Computed interface changes in a nanobody built against the carboxypeptidase CPVL

The target was the putative serine carboxypeptidase CPVL from Multicrustacea, and the sequence used may be only one domain of it: MNLKGMAIGDGLCDPISMTDYGDFLYQLGLLDQQGRTYFKEQGQLVIKYIQNKEWAKAFKVFDTLLNGDTIGSKSYFYNVTGLSNYYNFLLQEEPKDLNYWEKYINDPKRRKEIHVGNLTFHDGKKVEAYLIEDVMKSVKPWIEEILKANNYKVLIYNGQLDIIIASPLTDNFINGLDFQYSDLLKNATRHIWRVDGEVAGYVREVPNFAQVLIRDAGHMVPYDQPKWAYKMITRFTLGKRII
The binder was a nanobody of 126 residues, which began as: QVQLQESGGGLVQAGGSLRLSCAASGSIYRLNIMGWYRQAPGKEREFVAGINSLGITEYADSVKGRFTISRDNAKNTVYLQMNSLKPEDTAVYYCAVRDIIYFPGLGIFIFTSDYWGQGTQVTVSS

Modelled complex:
């Protein structure tokens, strides 16, 4: 199978540059100043652990702060907001039909191995479940290698409403990318992207890289905005600009 | 693995119409793009129209408003209705299929190289 391009949605690509939830959540009104300060302090602790290559400790701080997946108790975020859904800040709880949608979109033919650099893709859920330590490791060098080789196009997209991989965090990561179009990307116009007259999101593009924010979508962008997500992917796979 | 069978090409007068068909057989992914490309003598192959498995379409600017792409998912068949044909539409028209693979747990879309048909000649006389 010959890879021609890849789009990464709401991905924790570079955890060390993607830790400042405090300002984001404060501006949304989900945190007061005390919560904002606590998030910033914990974010610095995550950075410290990552710099020391203590990835399991970094993950523990991150998980205690936001997810609560492995600590056996409620996260700080849940305790101060009452929200158990960190995929969409407009929803209190996860949608009940999300698991059905995930099973529907799974294609039985995807059992073939697909290799992109050092990564192998099978059933993504199984792989994700076993890589907790690797979750806090950066894939930034790998993305930069792909972009510098200039053999493939890369698209990074975000749902506007995502908490766990908030769009400002992705923006901070993207602005730190080092490749031949880095300066062009930093100076690129942010275009309003329209689909059938409706504002679908916002786009920055350079020859081998695009950044897309999709309006009114959480972490699971193809679930929340299937029309706009599949329009984006169709244009990208055809080699067309998103705009 | 995937075979594409094109039909419907031929000779037509300027201003006329043709309808191309392409049937895909073999294993294609649930999410895919079927489409048409064309290559005139001495030119590079260019995109004409595409339609994904959800019915979302894209057109080259040169054919927008004149060509209509459609598909029958039950038959894995794509159609190109070409109206108001011009001499510059003369080319070999190729059908293509590209798989789109989505990994929900990772949030990743990937896409692969096209599978190609053998092509069908369209000639528009002035």
């Amino acid at each position: 199978m010959n890879l021609k391009g890849m789009a990464i949605g709401d991905g924790l690509c570079d955890p060390i540059s993607m830790t400042d939830y405090g300002d984001f959540l404060y501006q949304l009104g989900l945190l007061d100043q005390q919560g904002r300060t606590y998030f910033k302090e914990q974010g610095q602790l995550v950075i410290k652990y990552i710099q020391n290559k203590e990835w399991a400790k970094a993950f523990k701080v991150f998980d205690t702060l936001l997810n609560g997946d492995t600590i056996g108790s409620k996260s700080y975020f849940y305790n101060v907001t009452g929200l158990s859904n960190y995929y969409n800040f407009l929803l209190q709880e996860e949608p009940k039909d999300l698991n059905y949608w995930e099973k529907y979109i799974n294609d039985p033919k995807r059992r073939k191995e697909i290799h992109v650099g050092n990564l192998t893709f099978h059933d993504g859920k199984k792989v994700e479940a076993y890589l907790i330590e690797d979750v806090m490791k950066s894939v930034k060098p790998w993305i930069e290698e792909i972009l510098k080789a200039n053999n493939y196009k890369v698209l990074i997209y975000n749902g506007q409403l995502d908490i766990i991989i908030a769009s400002p965090l992705t923006d901070n990561f993207i602005n730190g990318l080092d490749f031949q179009y880095s300066d062009l990307l930093k100076n690129a116009t942010r275009h309003i992207w329209r689909v059938d007259g409706e504002v679908a999101g916002y786009v920055r593009e350079v020859p081998n890289f695009a950044q897309v924010l999709i309006r009114d979508a959480g972490h699971m962008v193809p679930y929340d905005q299937p029309k706009w997500a599949y329009k984006m992917i169709t244009r990208f796979t055809l080699g067309k600009r998103i705009i | 693995q995937v075979q594409l069978q094109e039909s419907g090409g031929g000779l037509v007068q300027a201003g006329g119409s043709l309808r191309l068909s392409c049937a895909a057989s073999g294993s294609i992914y649930r999410l895919n793009i079927m489409g048409w490309y064309r290559q005139a003598p001495g030119k590079e192959r260019e995109f004409v129209a595409g339609i994904n498995s959800l019915g979302i379409t894209e057109y080259a600017d040169s054919v927008k408003g004149r060509f209509t792409i459609s598909r029958d998912n039950a038959k894995n068949t794509v159609y190109l209705q070409m109206n108001s044909l011009k001499p510059e539409d003369t080319a070999v028209y190729y059908c293509a299929v590209r798989d789109i693979i989505y990994f929900p747990g990772l949030g990743i879309f990937i896409f692969t190289s096209d599978y190609w048909g053998q092509g069908t000649q369209v000639t528009v006389s002035s």

Every structure and every binding outcome described here was computed, and no experiment stands behind any of them. Residues are numbered sequentially along each chain as shown, not by an antibody scheme.

The binding site on the target combined three kinds of surface. An edge strand, K4 to G9, offered its backbone for pairing. Helical residues W101, Y104, I105, E113 and I114 lay on one side, and a helical stretch from P222 to L238 supplied both greasy side chains and the positive charges of K227, K231 and R235. The loop residues M1, N2, L3 and K240 completed the site. The starting binder ran its long CDR3 along the edge strand, with backbone hydrogen bonds from G107, F109, F111 and S113, while CDR1 and CDR2 sat over the P222–L238 stretch. In each design below, mutations were made to the template, meaning the best design up to that point.

The first design carried L54→F in CDR2 and R98→K at the start of CDR3. In the template, L54 lay against the target's Y230, and the R98 side chain hydrogen-bonded to the backbone of T237 while also resting on that residue. Introduced into the binder, L54→F with R98→K gave a predicted affinity that was improved, and this design became the template. F54 kept the contact with Y230, and K98 stayed against T237 without the hydrogen bond. An aromatic ring facing a tyrosine may have helped, but the two mutations were not separated.

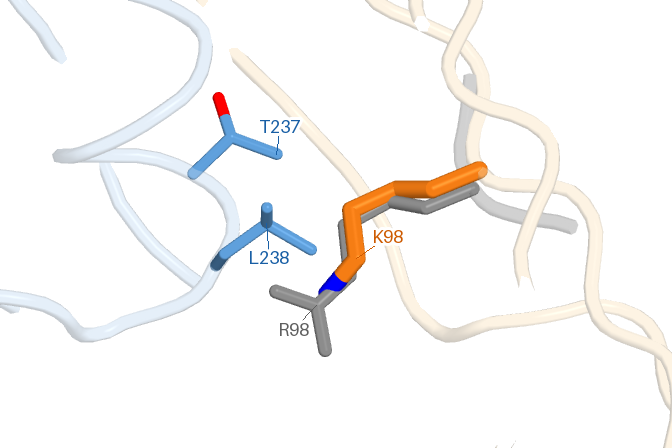
R98→K beside the target's T237 and L238, with the old side chain in gray, the new one in orange and the target's residues in blue. In every panel, a dashed line is a polar contact in that particular model; a bond that most other predictions lack is treated as absent in the text.

The next design paired F109→Y with I110→Y, both in the middle of CDR3. F109 bonded through its backbone to A7 and sat among A7, Y157, P222, Y230 and I233 of the target; I110 touched L3 and I114. Put simply, F109→Y with I110→Y was predicted to make this binder stick to the target far less tightly, so the template stayed as it was. Y109 kept the backbone pairing and lost only Y230, while Y110 added M6 to its contacts. The contacts do not account for so large a drop; a cost of placing polar hydroxyls in greasy surroundings is one possibility.

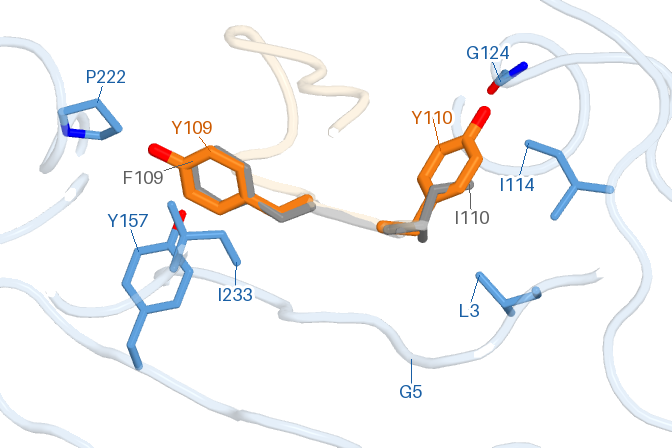
F109→Y and I110→Y, with target residues L3, G5, I114, G124, Y157, P222 and I233.

I100→S and T112→H were then made at two other CDR3 positions. I100 rested on the target's I233, and T112 on M1 and N2. My guess is that I100→S with T112→H strongly weakens binding, as the prediction had it, and the template was kept. S100 had no steady contact with the target, and H112 moved to K4. Contacts from I56 to K227, I110 to L3 and F111 to K4 also disappeared. Serine is probably too small and polar to replace isoleucine's greasy contact, though the histidine may share the blame.

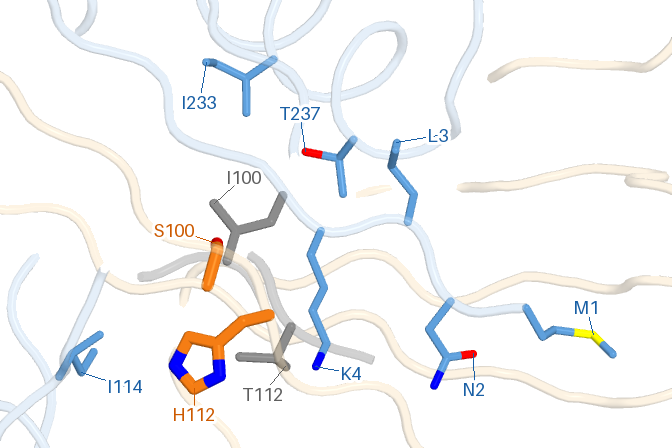
T112→H and I100→S, with target residues M1, N2, L3, K4, I114, I233 and T237.

Another design combined I101→P and F103→Y, near the outer part of CDR3. I101 touched M1, R110 and I114 of the target, and F103 touched I114 and F121. Introduced into the binder, I101→P with F103→Y gave a predicted affinity that was about conserved, and the template was not replaced. P101 made no steady contact, and Y103 only grazed I114 and H122. Since so much contact was lost at so little predicted cost, these two side chains probably contributed little.

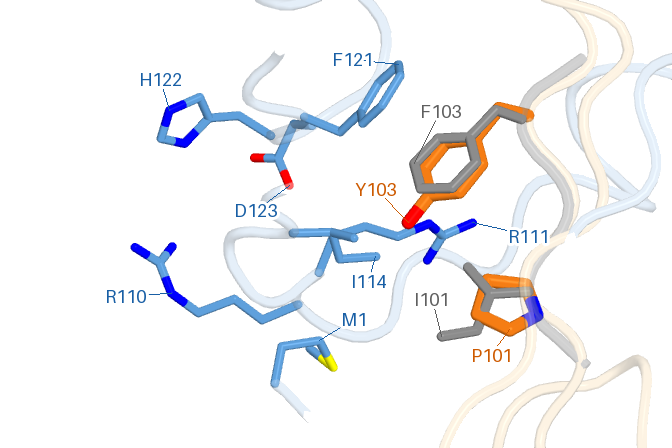
F103→Y and I101→P, with target residues M1, R110, R111, I114, F121, H122 and D123.

I33→V in CDR1 was joined to I110→L in CDR3. I33 sat against T234, T237 and L238 of the target, and I110 against L3 and I114. Put simply, I33→V with I110→L was predicted to make this binder stick to the target more tightly, and the design became the new template. V33 kept all three of its contacts. L110 held L3 and exchanged I114 for M6, which F111 now touched as well. Leucine, just as greasy as isoleucine but differently branched, may have suited the L3–M6 surface better, but the gain cannot be assigned to either mutation.

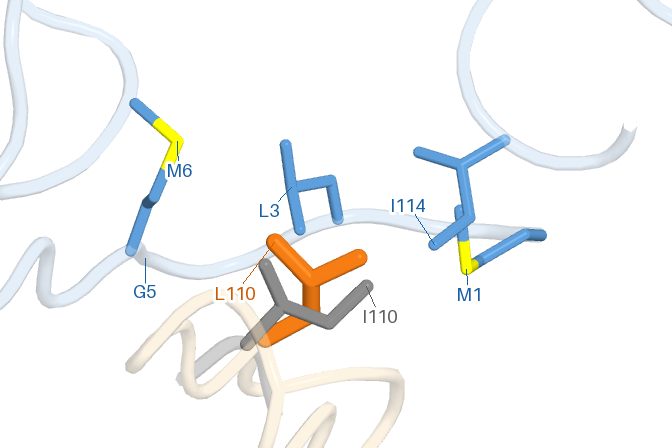
I110→L, with target residues M1, L3, G5, M6 and I114.

The following design held K98→R, which restored the starting residue, and G105→Y at the far end of the CDR3 loop. K98 rested on T237 and L238, while G105 had no steady contact with the target. My guess is that K98→R with G105→Y weakens binding, and the predicted loss was large; the template was unchanged. R98 regained its side-chain hydrogen bond to the backbone of T237. Y105 touched E102 and M220, and its backbone bonded to H219. The binder's D99 even formed a salt bridge with the target's K112. These added contacts do not explain the loss, though a bulky tyrosine in place of glycine may have strained the loop.

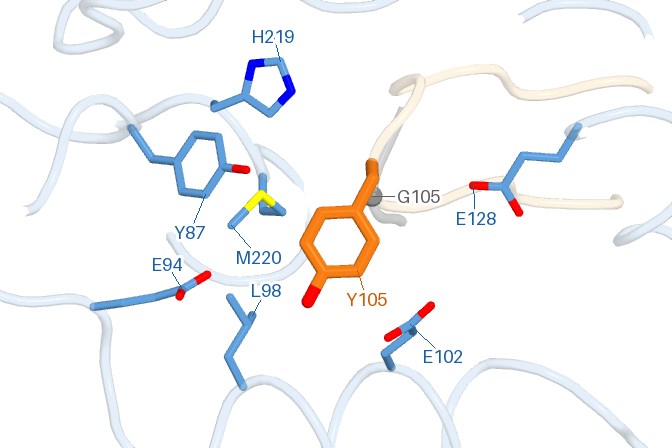
G105→Y, with the old binder laid onto the new pose and target residues Y87, E94, L98, E102, E128, H219 and M220.

R30→S in CDR1 was tested with N52→S in CDR2. R30 made no steady contact in the template, whereas N52 hydrogen-bonded to the target's T234 and rested against it. Introduced into the binder, R30→S with N52→S gave a predicted affinity that was about conserved, and the template stayed in place. S30 touched E113, and S52 kept both the hydrogen bond and the contact with T234. Serine, like asparagine, is small and polar, which probably explains why it could take over that role.

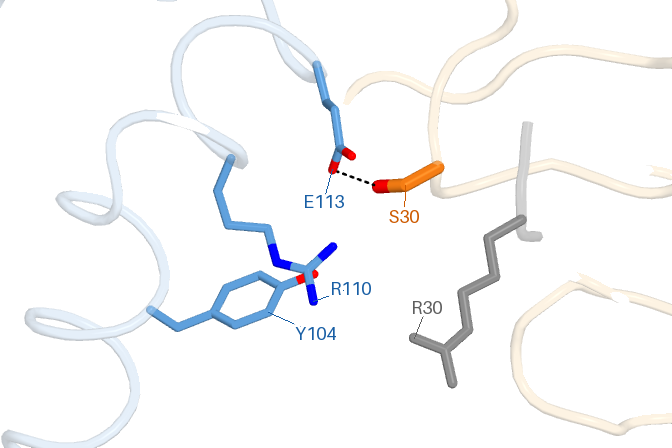
R30→S, with target residues Y104, R110 and E113.

N52→S appeared again, this time with D114→S near the end of CDR3. N52 had the same bond to T234 as before, and D114 had no steady contact with the target. Put simply, N52→S with D114→S was predicted to make this binder stick to the target more tightly, and this design became the template. S52 again kept its bond to T234, S114 still touched nothing steadily, and the binder's pose shifted. The K98 side chain now hydrogen-bonded to the backbone of T237, and I56 reached T234. The contacts do not show why the design gained. N52→S had been nearly neutral beside R30→S, which hints at a role for D114→S without proving it.

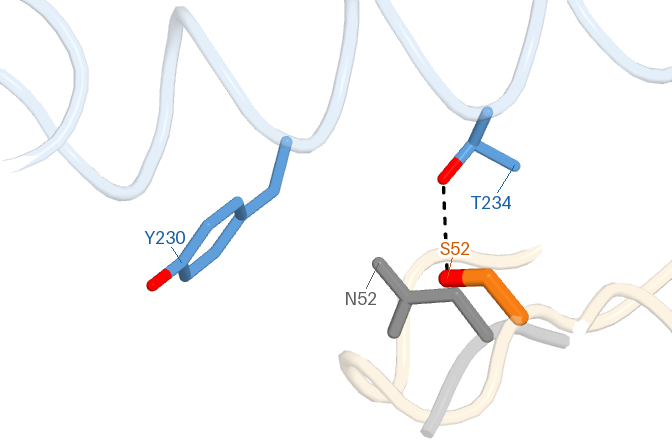
N52→S, with target residues Y230 and T234.

E58→Q in CDR2 and S113→Y in CDR3 came next. E58 formed salt bridges with the target's K231 and R235 and lay against R235 and L238. S113 paired its backbone with N2 and touched K4. My guess is that E58→Q with S113→Y weakens binding, by a wide margin in the prediction, and the template was retained. Q58 kept a hydrogen bond to R235 but no salt bridge, while Y113 lost the backbone pairing and only skimmed N2. The pose also shifted. Glutamine carries no charge to answer the two positive residues, a likely part of the loss, though S113→Y may have done as much.

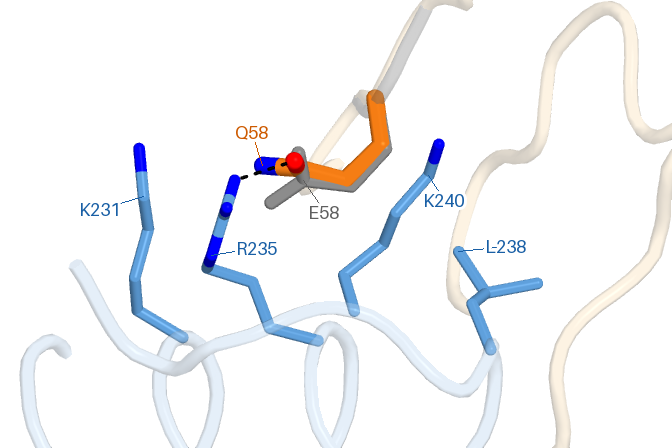
E58→Q, with the old binder laid onto the new pose and target residues K231, R235, L238 and K240.

Two CDR2 mutations, S52→K and I56→F, were made together. S52 held its hydrogen bond to T234, and I56 lay against Y230, K231 and T234 of the target. Introduced into the binder, S52→K with I56→F gave a predicted affinity that was badly compromised, and the template did not change. The model could not place this binder reliably, so no new contacts can be described. A long, positively charged lysine so close to the target's K231 is a plausible cause, but the larger ring at 56 was not tested separately.

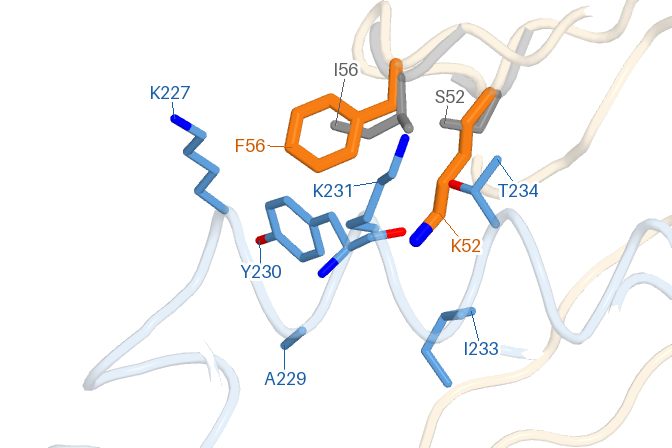
I56→F and S52→K, with the variant laid onto the template's pose and target residues K227, A229, Y230, K231, I233 and T234.

In CDR3, Y102→F removed a hydroxyl and F111→Y added one. Y102 touched the target's P222. F111 paired its backbone with K4 and G5 and lay against K4, G5, F236 and T237. Put simply, Y102→F with F111→Y was predicted to make this binder stick to the target about as before, and the template was kept. Both new residues reproduced the old contacts, and only F103 lost its touch on I114. Each mutation preserved the aromatic ring, which is probably what mattered at these positions.

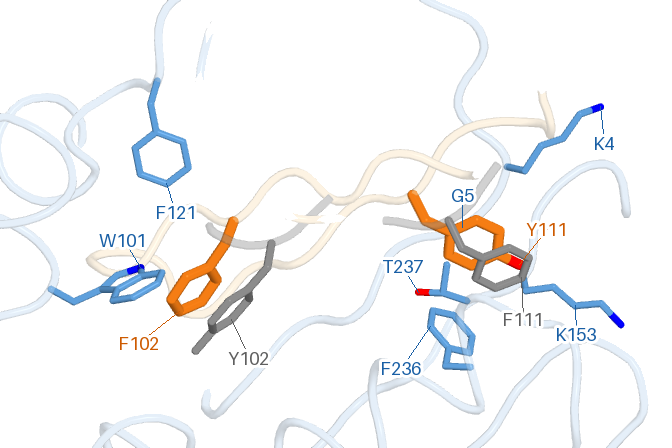
F111→Y and Y102→F, with target residues K4, G5, W101, F121, K153, F236 and T237.

G50→L and S52→T altered CDR2 where it met the target's T234 and L238. G50 only brushed L238, and S52 was bonded to T234. My guess is that G50→L with S52→T weakens binding, and the predicted drop was large; the template remained. Again the model gave no dependable placement. The likeliest reason is crowding, since both mutations add bulk and glycine has no side chain at all, but the pair was never split.

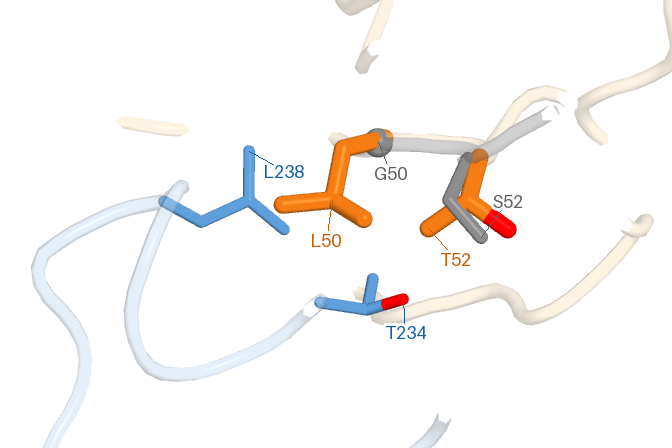
G50→L and S52→T, with the variant laid onto the template's pose and target residues T234 and L238.

L106→I and L110→T returned to CDR3. L106 made slight contact with the target's G9, and L110 sat on L3 and M6. Introduced into the binder, L106→I with L110→T gave a predicted affinity that was compromised, and the template held. I106 moved against F121. T110 stayed on L3 and gained a side-chain hydrogen bond to the backbone of G5, but it lost M6. R30 also gained hydrogen bonds to N106 and D107. The likely reason is that threonine, smaller and more polar than leucine, gave up greasy contact that the new bonds did not repay.

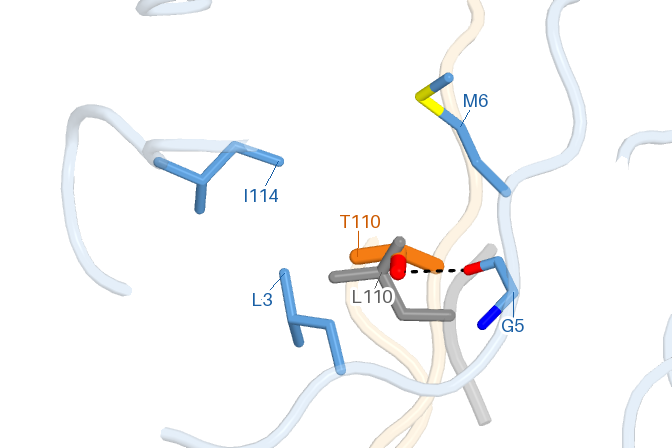
L110→T, with target residues L3, G5, M6 and I114.

E58→M in CDR2 was combined with P104→M in CDR3. E58 still bridged K231 and R235, and P104 lay only loosely by the target's W101 and Y104. Put simply, E58→M with P104→M was predicted to make this binder stick to the target far less tightly, leaving the template unchanged. M58 touched R235, L238 and K240, and M104 touched L98, W101 and E102. The added greasy contact evidently did not compensate, probably because methionine cannot form the lost salt bridges.

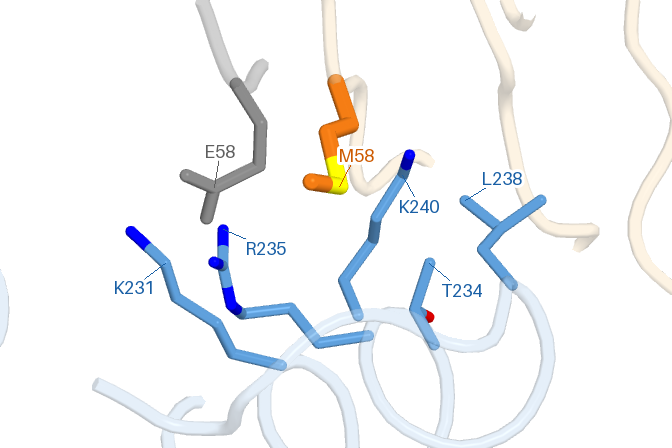
E58→M, with target residues K231, T234, R235, L238 and K240.

V33→L in CDR1 and I100→V in CDR3 exchanged one greasy residue for another. V33 lay against T237 and L238 of the target, and I100 against T237. My guess is that V33→L with I100→V weakens binding, as predicted, and the template stood. L33 kept both contacts, whereas V100 only skimmed T237. Valine's shorter side chain may explain part of the loss, but a poorer fit of leucine at 33 cannot be excluded.

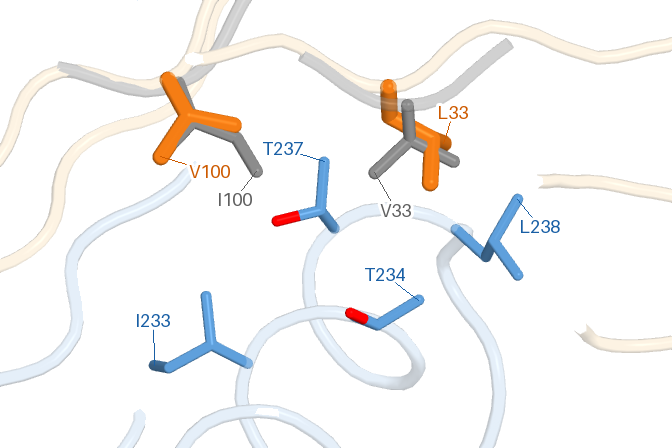
V33→L and I100→V, with target residues I233, T234, T237 and L238.

V33→A was then paired with F109→M. V33 had the contacts just described, and F109 bonded through its backbone to A7 while resting on Y157, P222 and I233. Introduced into the binder, V33→A with F109→M gave a predicted affinity that was compromised, and the template was kept. A33 still touched T237 and L238. M109 kept the backbone pairing and I233 but lost Y157 and P222, and G107 lost its backbone bond to Y157. Loss of the aromatic ring at 109 is the likelier cause, though alanine's smaller size may have added to it.

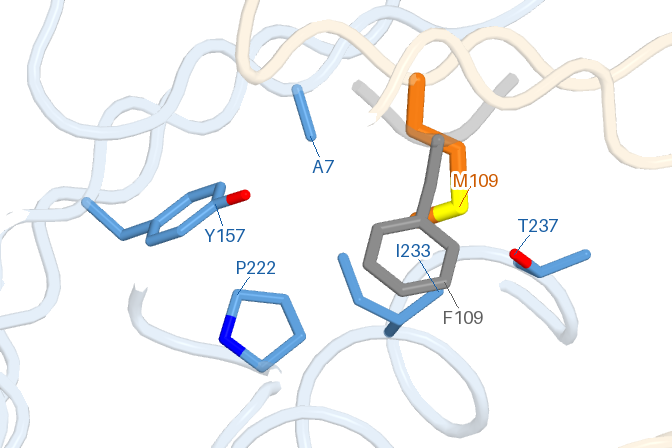
F109→M, with target residues A7, Y157, P222, I233 and T237.

E58→R and P104→K introduced two positive charges. E58 still held its salt bridges to K231 and R235, and P104 its loose contact with W101 and Y104. Put simply, E58→R with P104→K was predicted to make this binder stick to the target far less tightly, so the template survived. The model found no trustworthy placement for it. Arginine at 58 would probably be repelled by the target's K231 and R235, though P104→K was not tested apart.

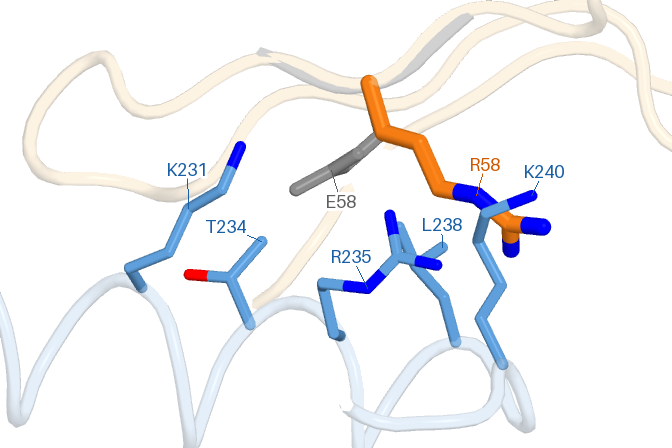
E58→R, with the variant laid onto the template's pose and target residues K231, T234, R235, L238 and K240.

The best design overall was therefore the one that introduced N52→S with D114→S. Relative to the starting binder it carried I33→V, N52→S, L54→F, R98→K, I110→L and D114→S, and its predicted binding was far better: QVQLQESGGGLVQAGGSLRLSCAASGSIYRLNVMGWYRQAPGKEREFVAGISSFGITEYADSVKGRFTISRDNAKNTVYLQMNSLKPEDTAVYYCAVKDIIYFPGLGIFLFTSSYWGQGTQVTVSS

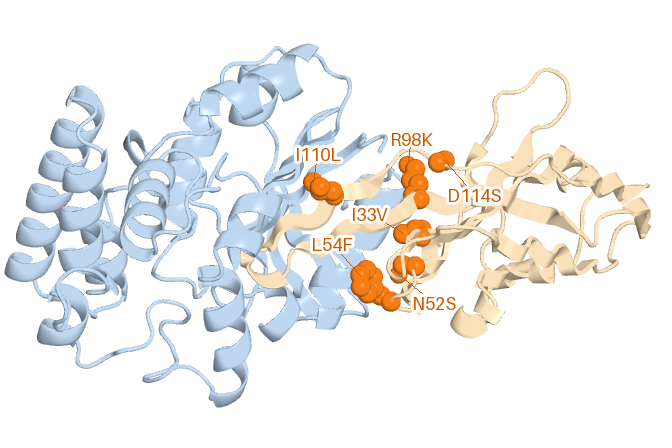
The whole complex, with the target in pale blue, the binder in pale orange and the side chains that differ from the start shown as orange spheres.

Taken together, the predictions favor a binder that pairs its CDR3 backbone with the target's edge strand, through G107, F109, F111 and S113, and fills the surface around it with greasy side chains. Position 109 favored phenylalanine over tyrosine or methionine, and position 110 favored leucine or isoleucine over tyrosine or threonine. An aromatic residue suited 111, with or without a hydroxyl. Isoleucine at 100 looked better than serine or valine, and valine at 33 better than leucine or alanine. Nearly all of these comparisons came from paired mutations, so each remains provisional.

Over the P222–L238 stretch, the predictions favor a negative charge at 58 facing K231 and R235: glutamine, methionine and arginine there all went with large losses, each alongside a second mutation. Position 52 suited a small polar residue, asparagine or serine, that could bond to T234. Phenylalanine at 54 and lysine at 98 arrived together in an improved design. What to avoid, on this evidence, is added positive charge near K231 and R235, bulk at G50 or G105, and polar replacements for the greasy residues of CDR3. Positions 30, 101 and 103 appeared more forgiving.